# A nanobody against a bacterial copper chaperone

Our target is a copper chaperone from an Erysipelotrichia bacterium, possibly a single domain of it: MYTYKVNVEDMKSKHDAEIIREAFEAESETAVVTYKLAKKEVLIDSDFSVEEIYQIIEDAGYTPGDLELV

Our starting binder is a nanobody: QVQLVESGGGSVQAGGSLRLSCAASGQIRYILSMGWFRQAPGKEREGVAALSNLLGTTYYADSVKGRFTVSLDNAKNTVYLQMNSLKPEDTALYYCAAEALIRSSSGRYQTSTYWGQGTQVTVSA

Structure prediction before any mutation:
Amino acid sequence: MYTYKVNVEDMKSKHDAEIIREAFEAESETAVVTYKLAKKEVLIDSDFSVEEIYQIIEDAGYTPGDLELV
Amino acid sequence: QVQLVESGGGSVQAGGSLRLSCAASGQIRYILSMGWFRQAPGKEREGVAALSNLLGTTYYADSVKGRFTVSLDNAKNTVYLQMNSLKPEDTALYYCAAEALIRSSSGRYQTSTYWGQGTQVTVSA
Repeated sequence: MYTYKVNVEDMKSKHDAEIIREAFEAESETAVVTYKLAKKEVLIDSDFSVEEIYQIIEDAGYTPGDLELV
Repeated sequence: QVQLVESGGGSVQAGGSLRLSCAASGQIRYILSMGWFRQAPGKEREGVAALSNLLGTTYYADSVKGRFTVSLDNAKNTVYLQMNSLKPEDTALYYCAAEALIRSSSGRYQTSTYWGQGTQVTVSA
């Protein structure tokens, strides 16, 4: 399992962040998702690949930006 | 379709400097890493220097530490290699490589490694 930090500039509210978190949780029972709304960051602790992370965020209606392994 | 184009190779006397550039073009969503490899005639290809955006790390081969500096301009998808204090042993064909996330025409994401065709660096005594 790895922790990815992903910038999501169009995550403007707690509601946006919860939509993104729920999208990840719908794809995995073991994913742990947190966020820092002021920084526009989502942290995903999971077995997801970079491709899957980008796809899940985009399918939820948001634009994934820079990604880094932490 | 990702293309890597190297430039900046050439001939220089020992002790001289060269700067290589490698621009990646195509439908690139994110560069995970970029770097430089080299191959001299009759030798195996070896890694020279690389930057990983994913890991936030920089790599240098022991033979070039302190002489070469790798940098990456993410806005231009371009990696550079500043080569100082060049030695005849640095003579080789230098290749750019990139690990990139692309978005295909179908909208799916995939990652792959891409290689340039190489640029010659020749260092005379």

The site joins a helical face of the target (V50, E51, Y54, Q55, E58) to neighboring strands (Y4, D66 to L69) and a loop residue, P64. The nanobody initially reaches it with R29 and Y30 of CDR1, L54 and L55 of CDR2, and L101, R103, Y109 and T111 of CDR3. Numbering is sequential along each chain and follows no antibody scheme.

None of these binders has been made or assayed; every structure and binding effect is a prediction. We compare each mutant with the template, the best design so far.

## 1. Y30H and Y109V

Mutating Y30 to histidine and Y109 to valine gives what is expected to be a weaker binder. In the template, Y30 rests on target D66 and L67 and hydrogen bonds to the L67 backbone. Y109 lies across target E51, Y54, Q55 and E58, hydrogen bonding to E58. The mutant has no reliable placement. Both side chains shrink, and either could be responsible.

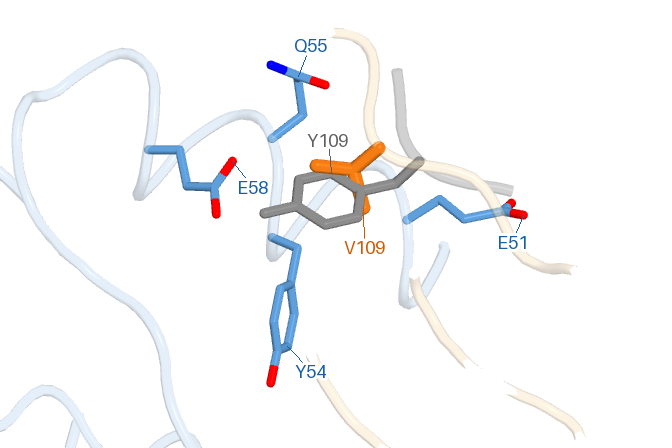
Y109V beside target E51, Y54, Q55 and E58, with the old side chain gray, the new one orange and target residues blue. Here and below, any dashes link polar atoms that lie close in one sampled model; the description keeps to bonds found in a majority of the models.

## 2. N53P

With N53P in CDR2, we expect an equally strong binder. Proline, like asparagine, only grazes target L67 and E68. Elsewhere, binder L54 loses contact with target E68, while binder Y109 gains a backbone hydrogen bond to target Q55. The loop apparently tolerates proline, but we keep the template.

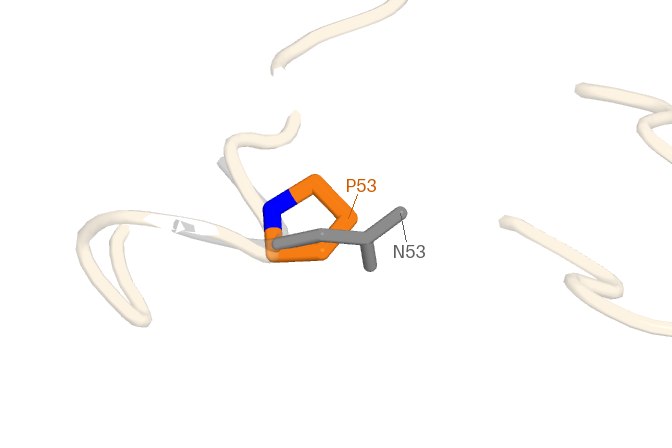
N53P, with no target residue close enough to draw.

## 3. Y30D

The Y30D mutant is expected to be a weaker binder. The ring that lay against target D66 and L67 is gone, and the complex becomes uncertain. A short, negative side chain is probably a poor partner for a leucine flanked by acidic residues.

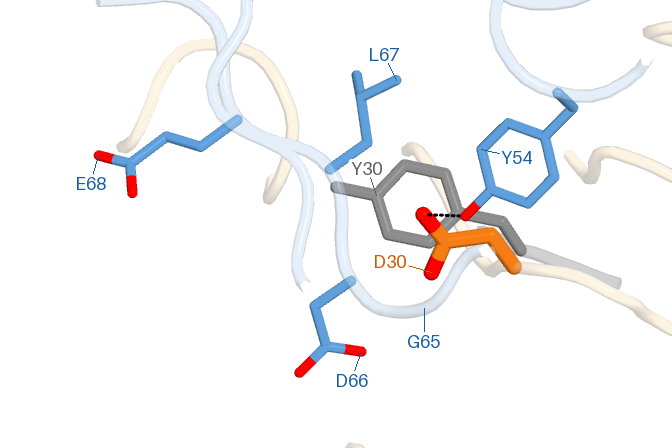
Y30D near target Y54, G65, D66, L67 and E68.

## 4. Y30F

Y30F is expected to make a stronger binder. Phenylalanine stays against target D66 and L67 but gives up the hydrogen bond to the L67 backbone. This suggests that the ring is what matters, and that the hydroxyl may not repay the cost of leaving water. This mutant becomes the template.

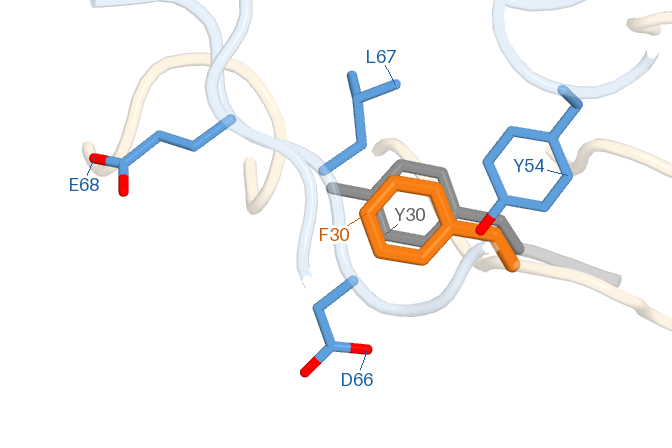
Y30F with target Y54, D66, L67 and E68.

## 5. F30G

Now take F30 to glycine, and we expect a much weaker binder. No side chain remains to cover target D66 and L67, and no dependable binding mode emerges. Lost packing is the likely cause, perhaps compounded by a floppier CDR1.

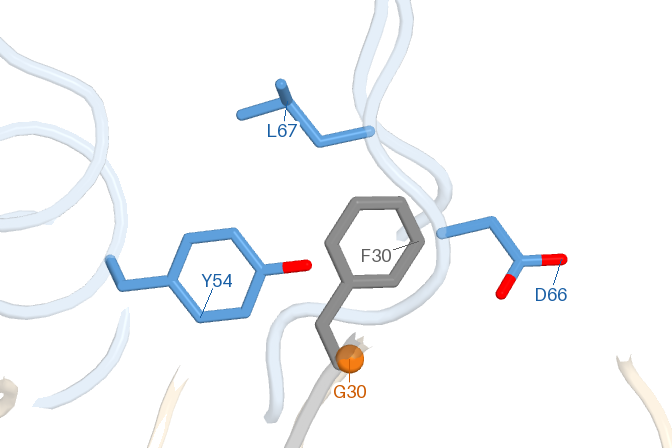
F30G near target Y54, D66 and L67.

## 6. L55A and Y109D

Together, L55A and Y109D are expected to yield a far weaker binder, one that cannot be placed with confidence. Alanine trims the leucine that met target L69. Aspartate replaces the ring spanning the helix, and would bring negative charge near target E51 and E58. Both look costly, but we cannot separate their effects.

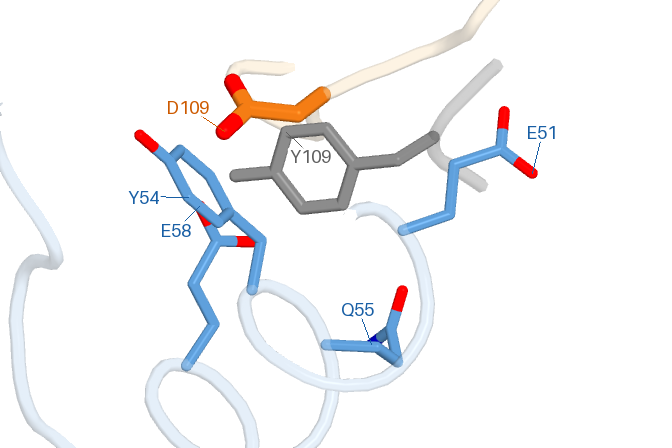
Y109D near target E51, Y54, Q55 and E58.

## 7. R108D

R108D reverses a charge in CDR3, yet the mutant is expected to bind about as well as the template. Old and new side chains merely brush target Q55, so the position seems too peripheral for its charge to matter. Arginine stays.

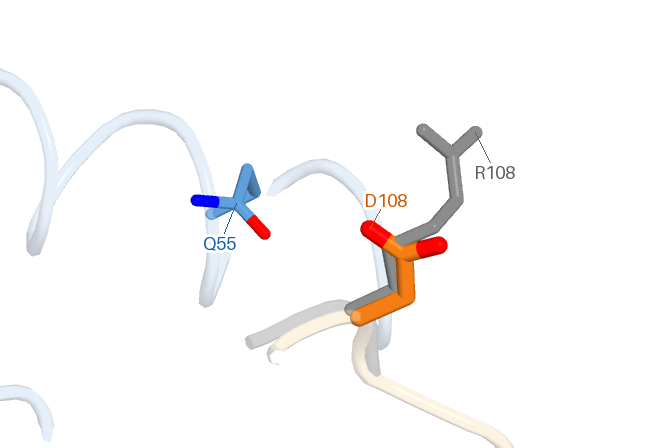
R108D beside target Q55.

## 8. T111L

For T111L, expected binding is essentially unchanged. Threonine hydrogen bonds to target E51 through both backbone and side chain; leucine keeps the backbone bond and replaces the other with packing. Binder L54 also picks up target L67, and binder Y109 gains a backbone hydrogen bond to target Q55. The threonine hydroxyl appears replaceable, but the template stands.

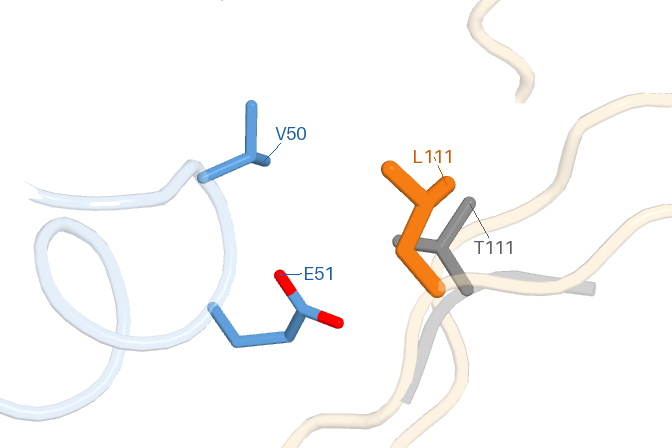
T111L with target V50 and E51.

## 9. L101V and Y109F

Pair L101V with Y109F, and the result is expected to be a weaker binder. Leucine touches target V50, E51 and Y54, whereas the shorter valine reaches only Y54. Phenylalanine stays on target Y54, Q55 and E58 but loses the E51 contact and the hydrogen bond to E58. Its new backbone bond to target Q55, and closer packing of binder R108 on that residue, apparently fail to compensate. Either mutation could account for the decline.

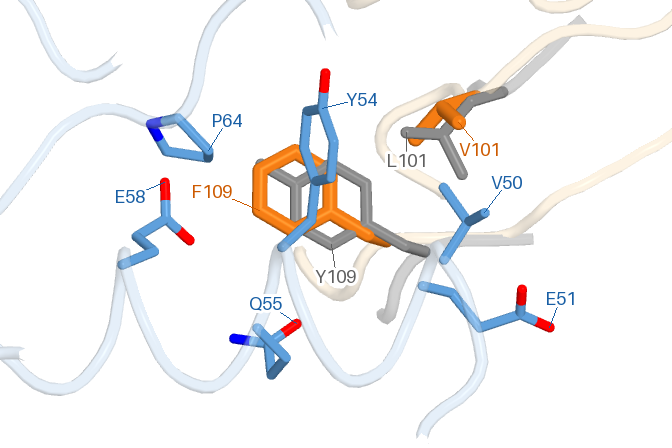
L101V and Y109F with target V50, E51, Y54, Q55, E58 and P64.

## 10. L54F

We expect a weaker binder from L54F. The binder's leucine sits against target Y4, E68 and L69, forming a backbone-to-backbone hydrogen bond with L69. Phenylalanine keeps all of this and adds target V50 and L67. The contacts do not explain the loss, though the ring may be an awkward fit.

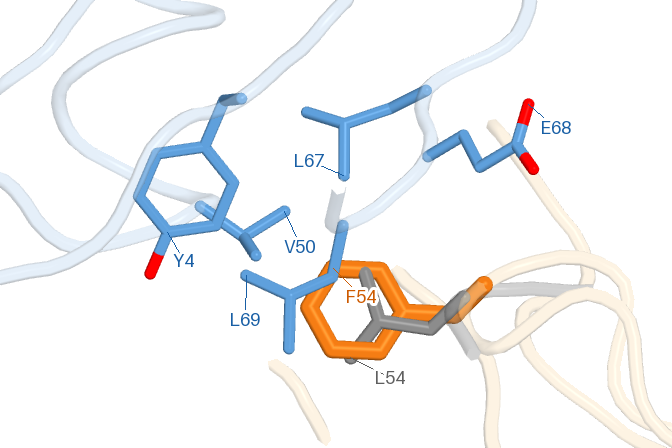
L54F among target Y4, V50, L67, E68 and L69.

## 11. R29S and T111V

The mutant carrying R29S and T111V is expected to be a stronger binder. In the current template, R29 leans on target Y54, forms a salt bridge with target E58 and hydrogen bonds to the target's P64 backbone. Serine retains only the Y54 contact. Valine keeps the backbone bond to target E51 and trades threonine's side-chain bond for packing.

Leucine made that same trade without benefit, so the contacts offer no clear reason for the gain, and we cannot credit either mutation alone. Both enter the template.

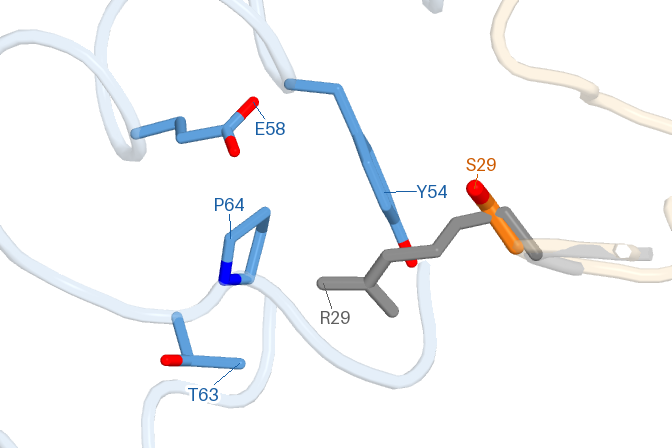
R29S with target Y54, E58, T63 and P64.

## 12. L101I

Switching L101 to its isomer, isoleucine, is expected to give a stronger binder. It stays on target V50 and Y54 but no longer meets E51, and binder Y109 loses that contact too. With no contacts added, the explanation may be shape: isoleucine branches nearer the backbone and could suit this hydrophobic patch better. We carry it forward.

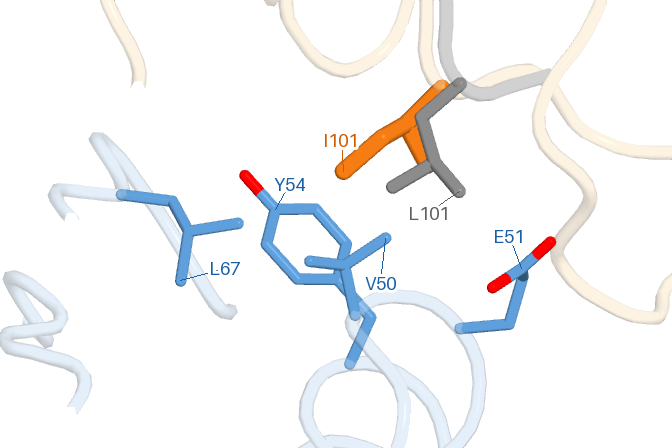
L101I with target V50, E51, Y54 and L67.

## 13. I101S

A much weaker binder is expected from I101S. The binder's position on the target becomes uncertain, probably because a small, polar serine cannot cover target V50 and Y54 as isoleucine does.

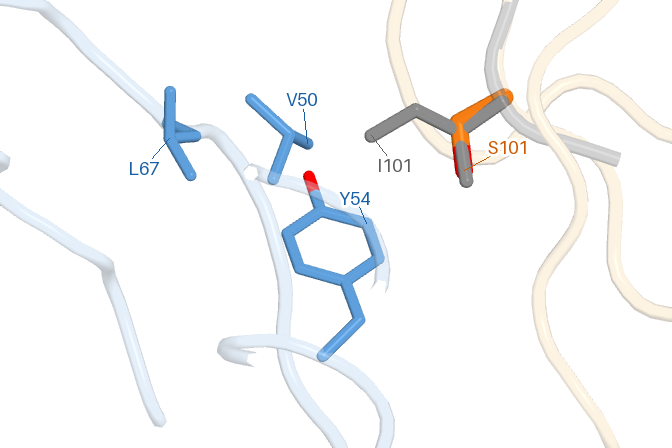
I101S near target V50, Y54 and L67.

## 14. I101E and R103I

Combining I101E with R103I is expected to produce a far weaker binder, with no trustworthy model of the complex. Glutamate puts charge where isoleucine met target V50 and Y54, and the new isoleucine cannot replace arginine's salt bridge to target E58. In effect, hydrophobic and charged groups trade places, and either mismatch might be enough.

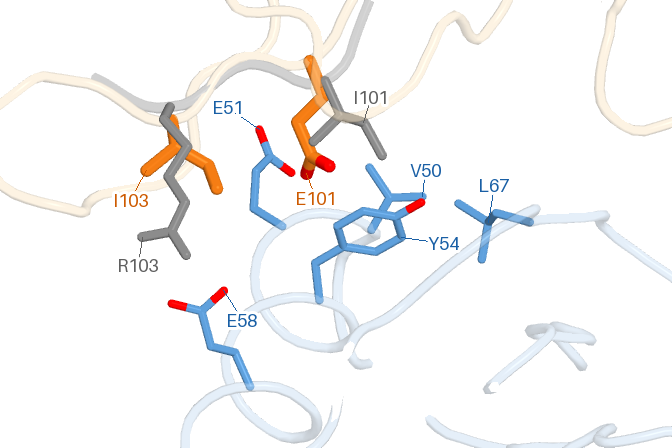
I101E and R103I, laid onto the template's pose, with target V50, E51, Y54, E58 and L67.

## 15. L54Q

L54Q is expected to be a weaker binder. Glutamine keeps the backbone bond to target L69 and the contact with target Y4, even adding a hydrogen bond to Y4. However, it gives up leucine's packing against target L67, E68 and L69. Since phenylalanine also falls short, this spot seems to favor both leucine's hydrophobicity and its shape.

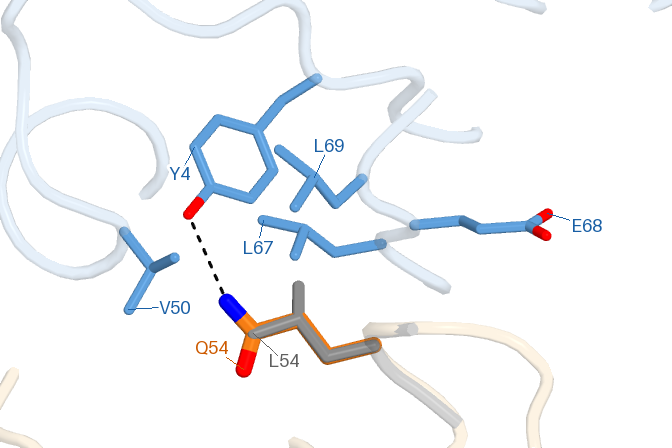
L54Q among target Y4, V50, L67, E68 and L69.

## 16. I101P

With proline replacing I101, we expect a much weaker binder. It still meets target Y54 but misses V50, and binder L54 loses contact with target L67. Proline is largely nonpolar, but it probably lacks the reach needed here and may also distort CDR3.

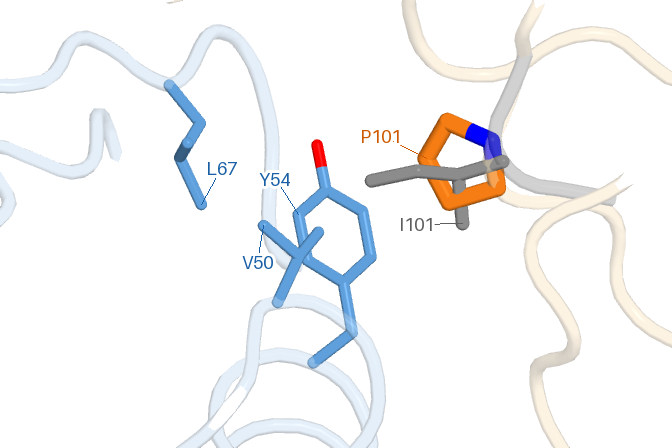
I101P near target V50, Y54 and L67.

## 17. N53E

The N53E mutant is expected to be a weaker binder. Glutamate skims target L67 and E68 just as asparagine does, so direct contacts give no explanation. Neutral proline was tolerated here, which hints at repulsion from the target's acidic E68.

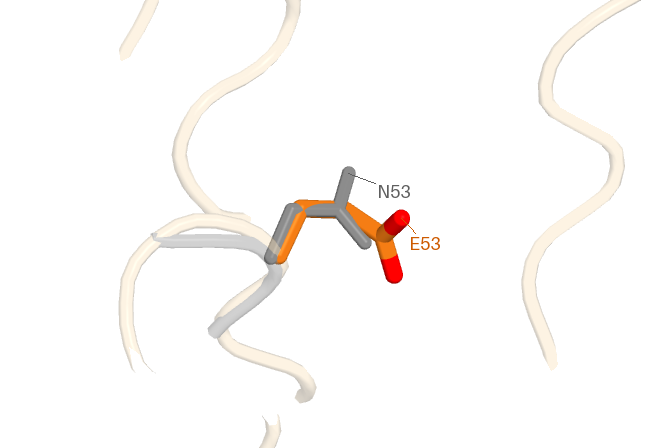
N53E, with no target residue near enough to show.

## 18. R103Q

R103Q alone is expected to make a far weaker binder. Arginine forms a salt bridge with target E58, while neutral glutamine scarcely reaches that residue, and the binder shifts on the target. This suggests that the charge pair helps hold the nanobody in position.

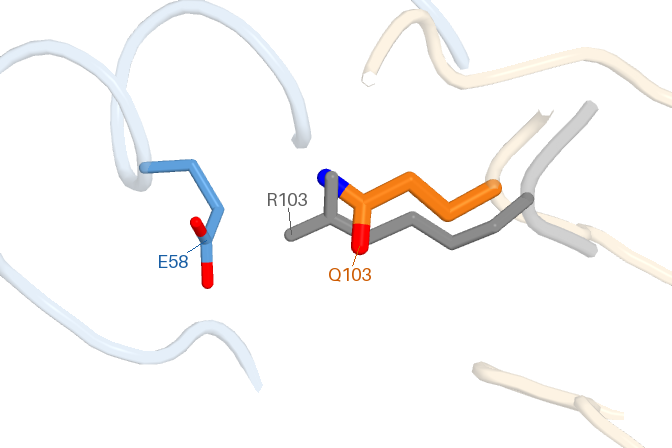
R103Q near target E58.

## The final design

The best design is mutant 12, carrying R29S, Y30F, L101I and T111V: QVQLVESGGGSVQAGGSLRLSCAASGQISFILSMGWFRQAPGKEREGVAALSNLLGTTYYADSVKGRFTVSLDNAKNTVYLQMNSLKPEDTALYYCAAEAIIRSSSGRYQVSTYWGQGTQVTVSA

It is expected to be a much stronger binder than the starting nanobody, and its interface is modelled with confidence.

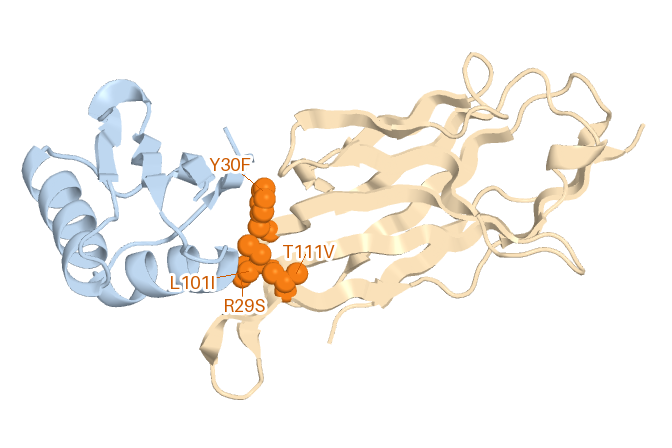
The final complex, with the target pale blue, the binder pale orange and side chains that differ from the start as orange spheres.

## What this target wants

Along the target's strands, the predictions favor a nonpolar aromatic ring at binder position 30, against D66 and L67. They favor leucine at binder position 54, packed on the target's Y4 and L67 to L69, with a backbone bond to L69. Binder L55 also covers target L69, although it is never varied alone.

On the helix, they favor isoleucine at binder position 101 against target V50 and Y54, and arginine at 103 paired with target E58. Binder Y109 spans target Y54, Q55, E58 and P64; every mutant replacing it fares worse, but each carries a second mutation. Binder position 111 keeps a backbone bond to target E51 and accepts nonpolar side chains. Binder positions 29 and 108 appear not to need arginine.

The predictions argue against glycine or aspartate at binder position 30, serine or proline at 101, phenylalanine or glutamine at 54, glutamate at 53, and losing the charge at 103. Overall, they favor well-fitted hydrophobic side chains and a well-placed salt bridge over simply adding contacts.